Client: The target is the divalent-cation tolerance protein CutA from Xanthobacter.

Target sequence: MQPRLVYTTFPAREAAEEVARALVEARLVACANILPGMVSIYRWAGQVERADEVVMILKTTSARASDVVEAVRARHPYEVPAILVLPVEGGLAAYLGWIGAEVADEPA

Starting minibinder sequence: SAEEELAELRRRFREIVRLYAEGKVPLSADLVDLLERIVDRMEELAKGVSKWEEYKARYLRQNLAILKRRLARQEAEEAER

The predicted pose of the binder on its target:
Amino acid sequence: MQPRLVYTTFPAREAAEEVARALVEARLVACANILPGMVSIYRWAGQVERADEVVMILKTTSARASDVVEAVRARHPYEVPAILVLPVEGGLAAYLGWIGAEVADEPA
Amino acid sequence: SAEEELAELRRRFREIVRLYAEGKVPLSADLVDLLERIVDRMEELAKGVSKWEEYKARYLRQNLAILKRRLARQEAEEAER
């Protein structure tokens, strides 16, 4: 088991929370952290815009990371959302073990 | 189906925005009114389909709000002449 983080951003906390619940319930992720207060600076339709967004970090395994990416994409309000898979080089062994225990090894 | 209509409405919204972004159509009250009718219909349809469709419609409403602000600036600048 190799742990993975999935980084993604959302326009609103309630949308991120709904996705987080669905993925935890499906055992695609062990947990989700939703961080409010993110300011996004980006180019949209030819001009630079500013938006308040939230960051969501999902904790999963290497075996399920691609399923998590697709599950987030399918439920995401953006056409091309930021969804990035990050490696975890190490951490508290008990916590990493818990991630592996909570995430189902294969789709149901 | 409502899901097929929602997908078509999203595609139309995005295509119109793309044409504006590429400089092929100007930003105008007529353009904003057209986009608003699309989003109004999407919001109505999404209520009977899913929460995910409601969030998608809300996102397009936010994009429309950006265009409304840009139009207001453009009109204010023209009025100052």

Consultant: All the structures and binding outcomes we discuss are computed predictions, not measurements.

Client: What does E54R+N63R do to the starting binder?

Consultant: Predicted affinity holds about level, so the starting design remains our template, the best design so far. Both positions are in helix 3. The binder's Asn63 rests against the target's Trp44, and the longer Arg63 keeps that contact while reaching a hydrogen bond to target Tyr42. Position 54 has no lasting contact with either side chain. The added contacts bring no clear net benefit.

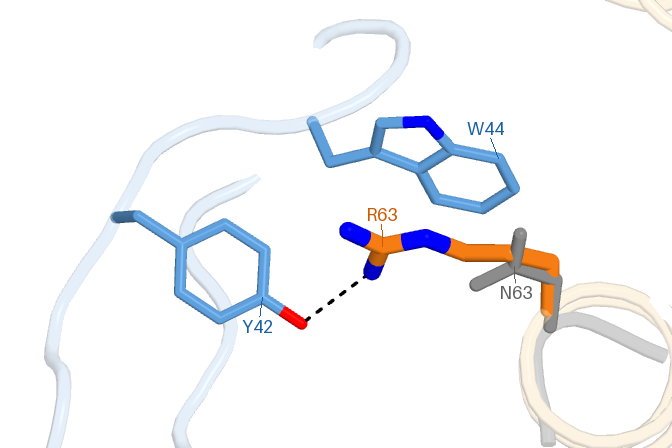
N63R beside target Tyr42 and Trp44, with the old side chain in gray, the new one in orange and target residues in blue. Each close-up shows one of several predicted models, with close polar atoms joined by dashes; a bond that most other predictions lack is treated as absent in the text.

Client: How does R14S+R70D fare?

Consultant: The modelled interface deteriorates. In the template, Arg14 on helix 1 forms a salt bridge with target Glu79. Arg70 on helix 3 pairs with target Glu49 and hydrogen-bonds to the backbone of target Trp44 and Ala45. Removing these positive charges and putting an acid near Glu49 plausibly spoils the match, but the mutant cannot be placed reliably on the target, so its contacts are unknown.

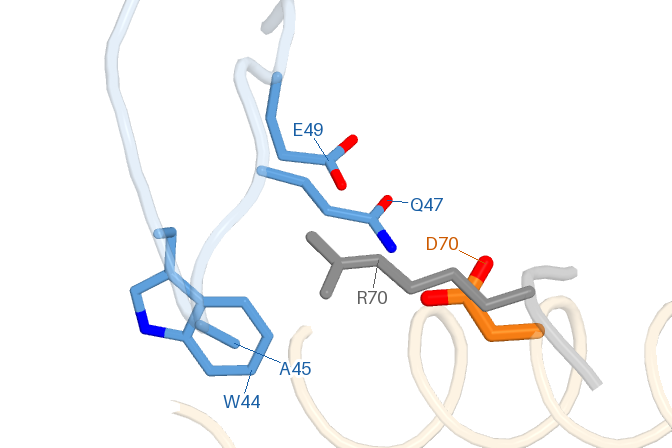
R70D with target Trp44, Ala45, Gln47 and Glu49.

Client: And Y59N?

Consultant: Predicted affinity rises, and this mutant becomes the template. The binder's Tyr59, in helix 3, lies against target Pro77 and Tyr78. The smaller Asn59 still touches both and adds a hydrogen bond to the Pro77 backbone. Binder Tyr55 also gains contact with that proline, and binder Lys56 bonds to the backbone of target Ala74. A short amide may let the helix settle closer to this loop.

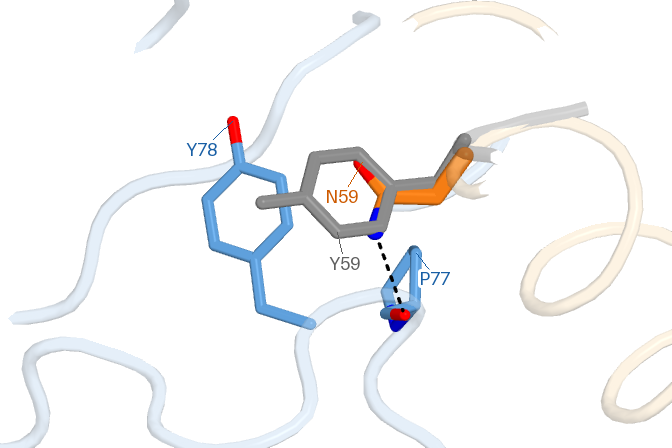
Y59N with target Pro77 and Tyr78.

Client: What happens with Y55R?

Consultant: It is predicted to be damaging. Tyr55, on binder helix 3, covers target Glu14, Ala15, Glu18 and Pro77 and hydrogen-bonds to Glu14. Arginine forms a salt bridge with Glu18 but otherwise touches only Ala15. Binder Lys56 loses its backbone bond, and binder Arg58 its salt bridge to target Glu14. The new charge pair apparently cannot replace the ring's broad contact.

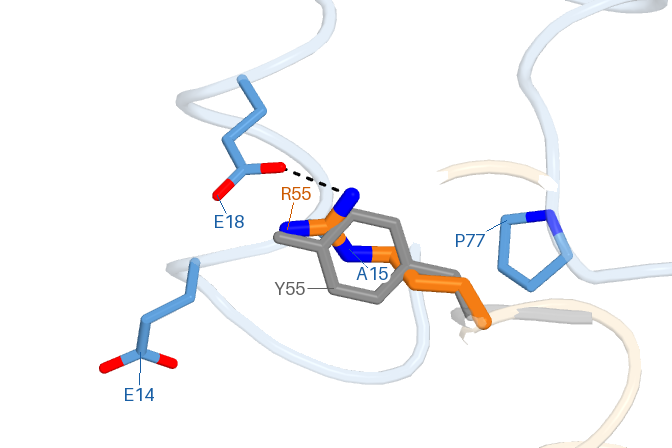
Y55R among target Glu14, Ala15, Glu18 and Pro77.

Client: What about W52Y+I66K?

Consultant: The modelled interface improves, and both helix 3 mutations join the template. Tyr52 meets target Glu18, Val19 and Arg75, as tryptophan does. Lys66 keeps isoleucine's contacts with target Trp44 and Glu49, while its amine adds a hydrogen bond to target Tyr42. A salt bridge from binder Lys51 to target Glu18 disappears. Either mutation, or both, could account for the gain.

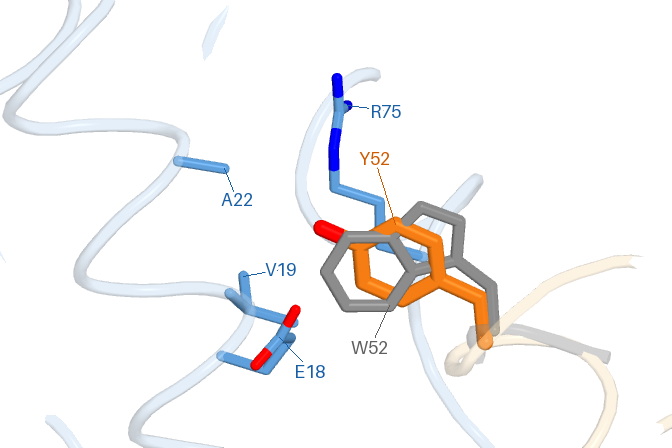
W52Y with target Glu18, Val19, Ala22 and Arg75.

Client: How does R69G+R70K compare with that template?

Consultant: Predicted affinity falls sharply. Binder Lys70 retains the salt bridge to target Glu49 but lacks arginine's hydrogen bonds to the backbone of target Trp44 and Ala45, which suggests that charge alone is insufficient. Binder Arg69 only grazes Glu49, so little direct contact goes with it, although glycine may destabilize the helix.

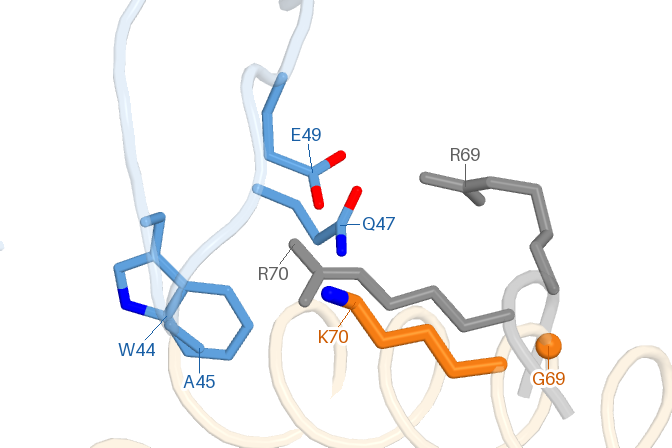
R69G+R70K near target Trp44, Ala45, Gln47 and Glu49.

Client: And Y52R+R70Y?

Consultant: This pair is predicted to be severely damaging. Binder Arg52 bonds to the backbone of target Ala74 but leaves target Glu18 and Val19. Binder Tyr70 hydrogen-bonds to target Glu49, giving up the salt bridge and the backbone bonds. Between them, binder Tyr55 loses target Glu18 and binder Asn59 loses target Pro77, so helix 3 may sit less snugly overall.

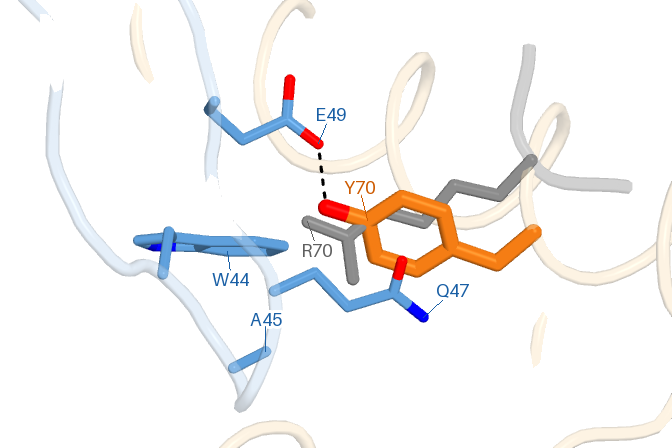
R70Y with target Trp44, Ala45, Gln47 and Glu49.

Client: What does K56L do on its own?

Consultant: The modelled interface deteriorates greatly. Either side chain at this helix 3 position touches target Pro77, but with leucine, binder Asn59 loses its contact with that proline. Binder Lys51 regains its salt bridge to target Glu18. A branched, nonpolar residue may fit the loop less well than flexible lysine, though these modest changes don't explain so large a drop.

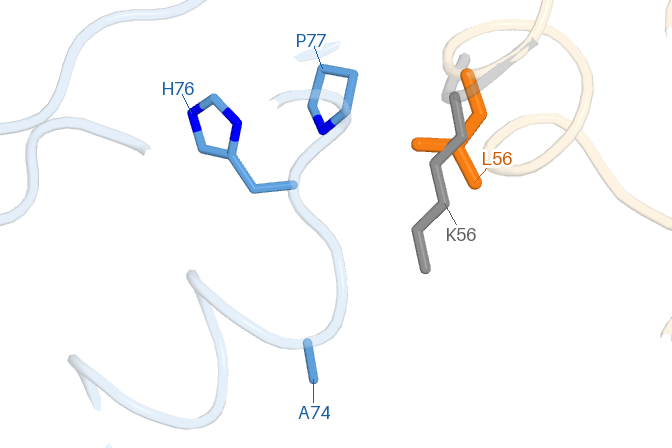
K56L beside target Ala74, His76 and Pro77.

Client: What is the outcome for Y55R+N59E?

Consultant: There is a steep fall in predicted affinity. Binder Arg55 pairs with target Glu18 but loses target Glu14, and binder Tyr52 comes away from Glu18. Binder Glu59 keeps target Tyr78 while losing Pro77. It also brings a negative charge toward a target loop that carries Glu79, which could add to the cost of removing the ring at 55.

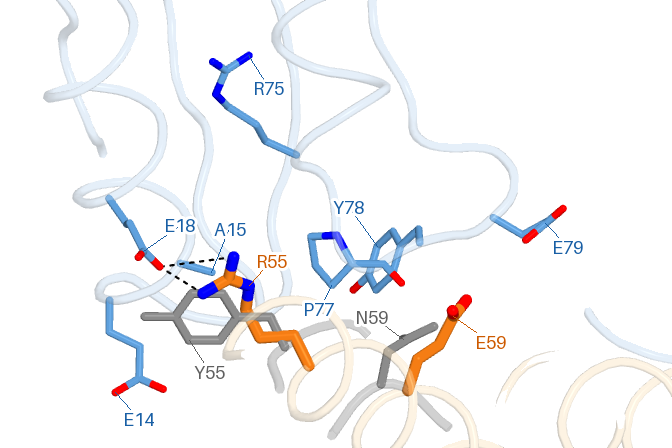
Y55R+N59E with target Glu14, Ala15, Glu18, Arg75, Pro77, Tyr78 and Glu79.

Client: How about K66Y+R69K?

Consultant: The combination is predicted to be damaging. Binder Tyr66 preserves lysine's hydrogen bond to target Tyr42 and its contacts with target Trp44 and Glu49, and it also leans against Tyr42. Binder Lys69 loses only a glancing touch on Glu49. The contacts offer no clear explanation, though removing the positive charge at 66 near that acid may matter.

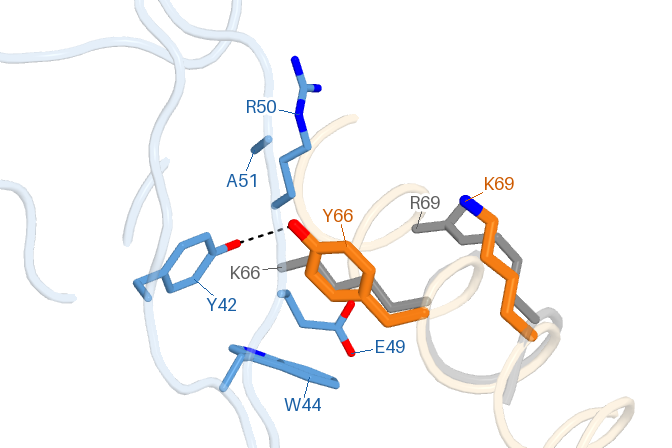
K66Y+R69K with target Tyr42, Trp44, Glu49, Arg50 and Ala51.

Client: And Y55H+R70I?

Consultant: Predicted affinity falls. Binder His55 keeps much of tyrosine's footprint, touching target Glu14, Ala15 and Pro77 and hydrogen-bonding to Glu18. Binder Ile70 reaches only target Gln47, and its hydrocarbon side chain can form neither the salt bridge nor the backbone bonds. The visible loss is mostly at 70, but this mutant doesn't separate the two effects.

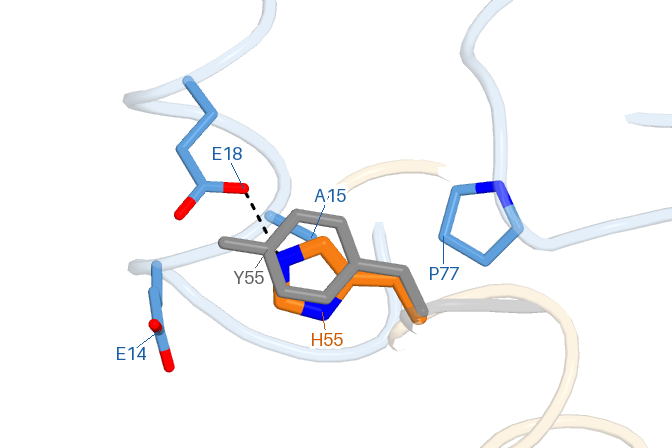
Y55H among target Glu14, Ala15, Glu18 and Pro77.

Client: What comes of Y20S+N63S?

Consultant: Here the modelled interface deteriorates. Tyr20 on binder helix 1 rests against target Ala45, and serine makes no lasting contact in its place. Binder Ser63 still touches target Trp44. Shrinking both side chains probably leaves this part of the target less well covered, though either mutation could be responsible.

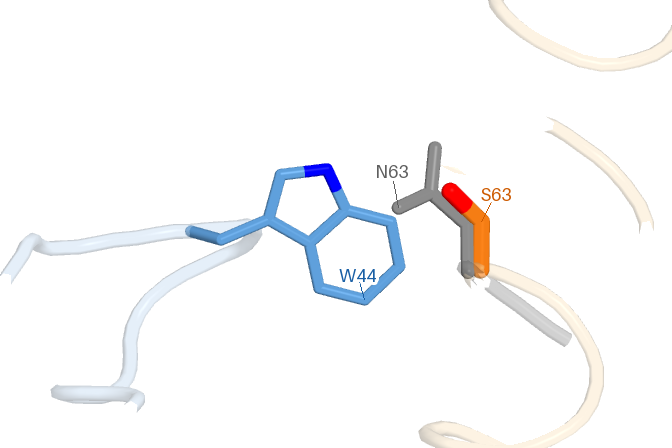
N63S beside target Trp44.

Client: What does Y55K give?

Consultant: A large fall in predicted affinity. Binder Lys55 forms a salt bridge with target Glu18 and touches Ala15, but gives up target Glu14 and Pro77. As with arginine, a flexible cation seems a poor substitute for a flat ring. Despite its glutamates, this patch appears to reward surface coverage more than charge pairing from position 55.

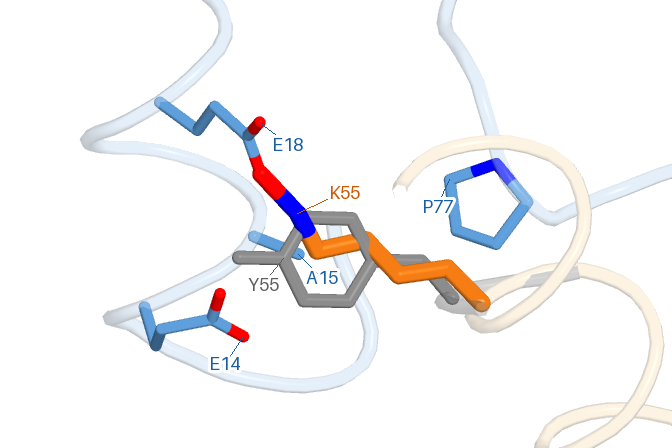
Y55K with target Glu14, Ala15, Glu18 and Pro77.

Client: And N63T?

Consultant: That mutation is predicted to be damaging. Asparagine and threonine both lie against target Trp44, so the contacts don't account for the difference. Threonine branches close to the backbone and might sit awkwardly between the helix and the tryptophan ring, but that is conjecture.

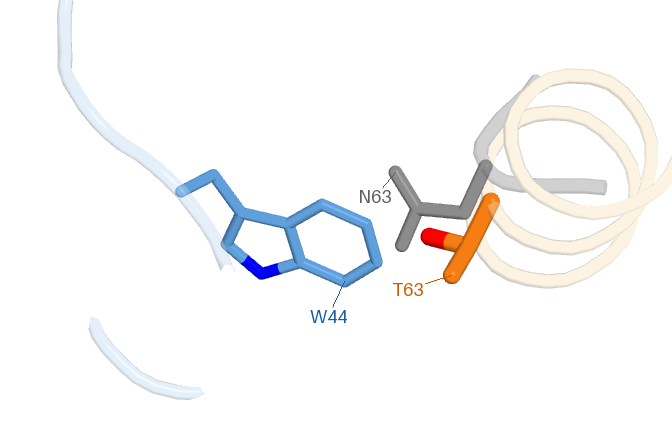
N63T next to target Trp44.

Client: How does Y55F+Q62R turn out?

Consultant: It is predicted to be advantageous, and both mutations enter the template. Binder Phe55 covers target Glu14, Ala15, Glu18 and Pro77, so that footprint needs no hydroxyl. Farther along helix 3, Gln62 has no stable partner, whereas Arg62 reaches target Pro11. The salt bridge from binder Lys51 to target Glu18 also returns. Neither mutation can be credited alone.

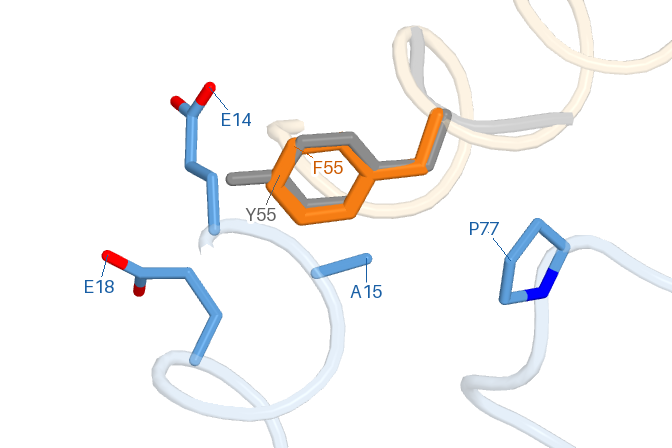
Y55F among target Glu14, Ala15, Glu18 and Pro77.

Client: What about R70M?

Consultant: Predicted affinity falls. Binder Met70 still lies along target Trp44 and Gln47, but the backbone hydrogen bonds and its salt bridge to target Glu49 are gone. Binder Arg69 picks up Glu49 without making good the loss. Because this is a lone mutation, it points more directly to the value of arginine's guanidinium group, which supplies both charge and hydrogen-bond donors.

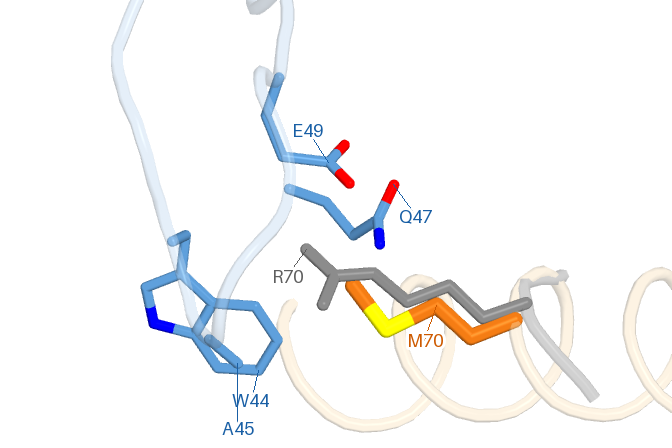
R70M with target Trp44, Ala45, Gln47 and Glu49.

Client: And K51G+F55Y?

Consultant: The modelled interface deteriorates severely. Gly51, in binder helix 3, only brushes target Glu18, where lysine forms a salt bridge. Binder Tyr55 keeps the ring's contacts and adds a hydrogen bond to Glu18. Since earlier templates carry Tyr55, I suspect the glycine, through lost contact or a looser helix, but its effect isn't isolated.

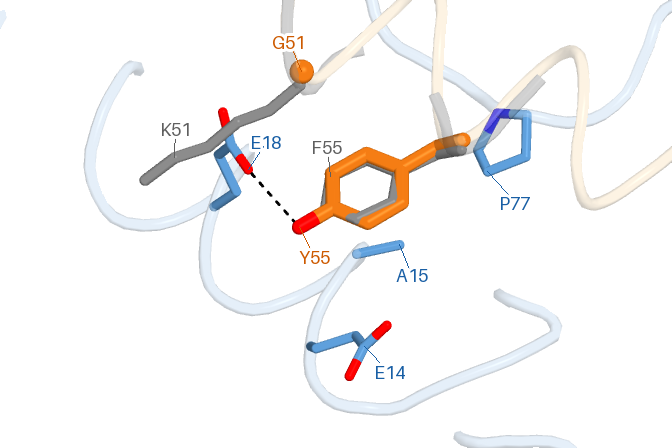
K51G+F55Y near target Glu14, Ala15, Glu18 and Pro77.

Client: What does R14Y do?

Consultant: It is predicted to be tolerated, with no clear gain, so the template keeps Arg14. Tyrosine on helix 1 still lies against target Glu79, though it cannot form the salt bridge. That charge pair seems dispensable when a large side chain maintains the contact.

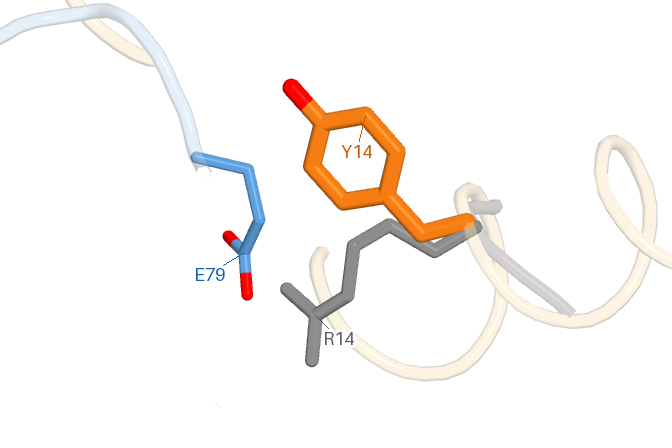
R14Y beside target Glu79.

Client: How does A21S+K66A fare?

Consultant: Predicted affinity falls. Ser21 on binder helix 1 touches target Ala45 just as alanine does. Binder Ala66 loses the hydrogen bond to target Tyr42 and scarcely reaches target Trp44 and Glu49. Shortening the lysine is the more visible change, although a cost from the polar serine can't be excluded.

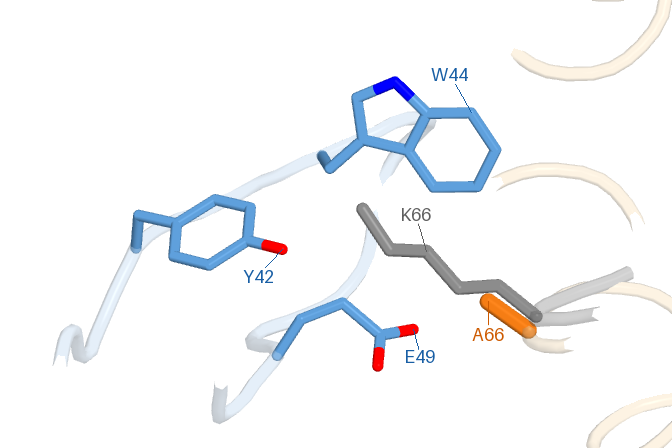
K66A with target Tyr42, Trp44 and Glu49.

Client: Which design is best overall?

Consultant: The template carrying W52Y+Y55F+Y59N+Q62R+I66K. Its predicted binding is far better than that of the starting design, and its interface is modelled with confidence.

Final sequence: SAEEELAELRRRFREIVRLYAEGKVPLSADLVDLLERIVDRMEELAKGVSKYEEFKARNLRRNLAKLKRRLARQEAEEAER

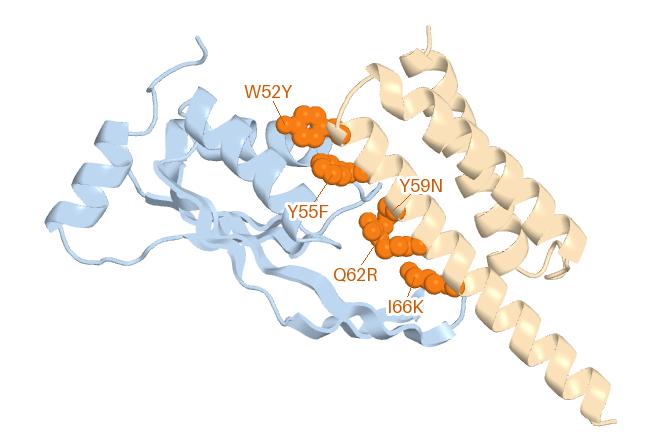
The whole final complex, with the target in pale blue, the binder in pale orange and side chains that differ from the start as orange spheres.

Client: So what does this target want from a binder?

Consultant: The predictions favor an interface carried mainly by helix 3. At one end, they favor aromatic rings at binder positions 52 and 55 against the target helix around Glu18, with binder Lys51 and Arg58 supplying salt bridges alongside. In the middle, binder Lys56 and the short amide of Asn59 hydrogen-bond to the target backbone at Ala74 and Pro77, while binder Arg62 reaches target Pro11.

At the other end, binder Val17, Asn63, Lys66 and Leu67 surround target Trp44, and binder Tyr20 and Ala21 cover target Ala45. Long, positive side chains are favored at binder positions 66 and 70: lysine to reach target Tyr42, and arginine to engage both target Glu49 and the nearby backbone. Binder position 14 accepts either arginine or tyrosine.

In the binder, the predictions argue against replacing Arg70, exchanging the ring at 55 for lysine or arginine, and putting leucine at 56 or threonine at 63. Glycine in helix 3 also looks risky, though it appears only alongside other mutations. A new salt bridge or hydrogen bond is not expected to help much if existing close contacts are lost in making it.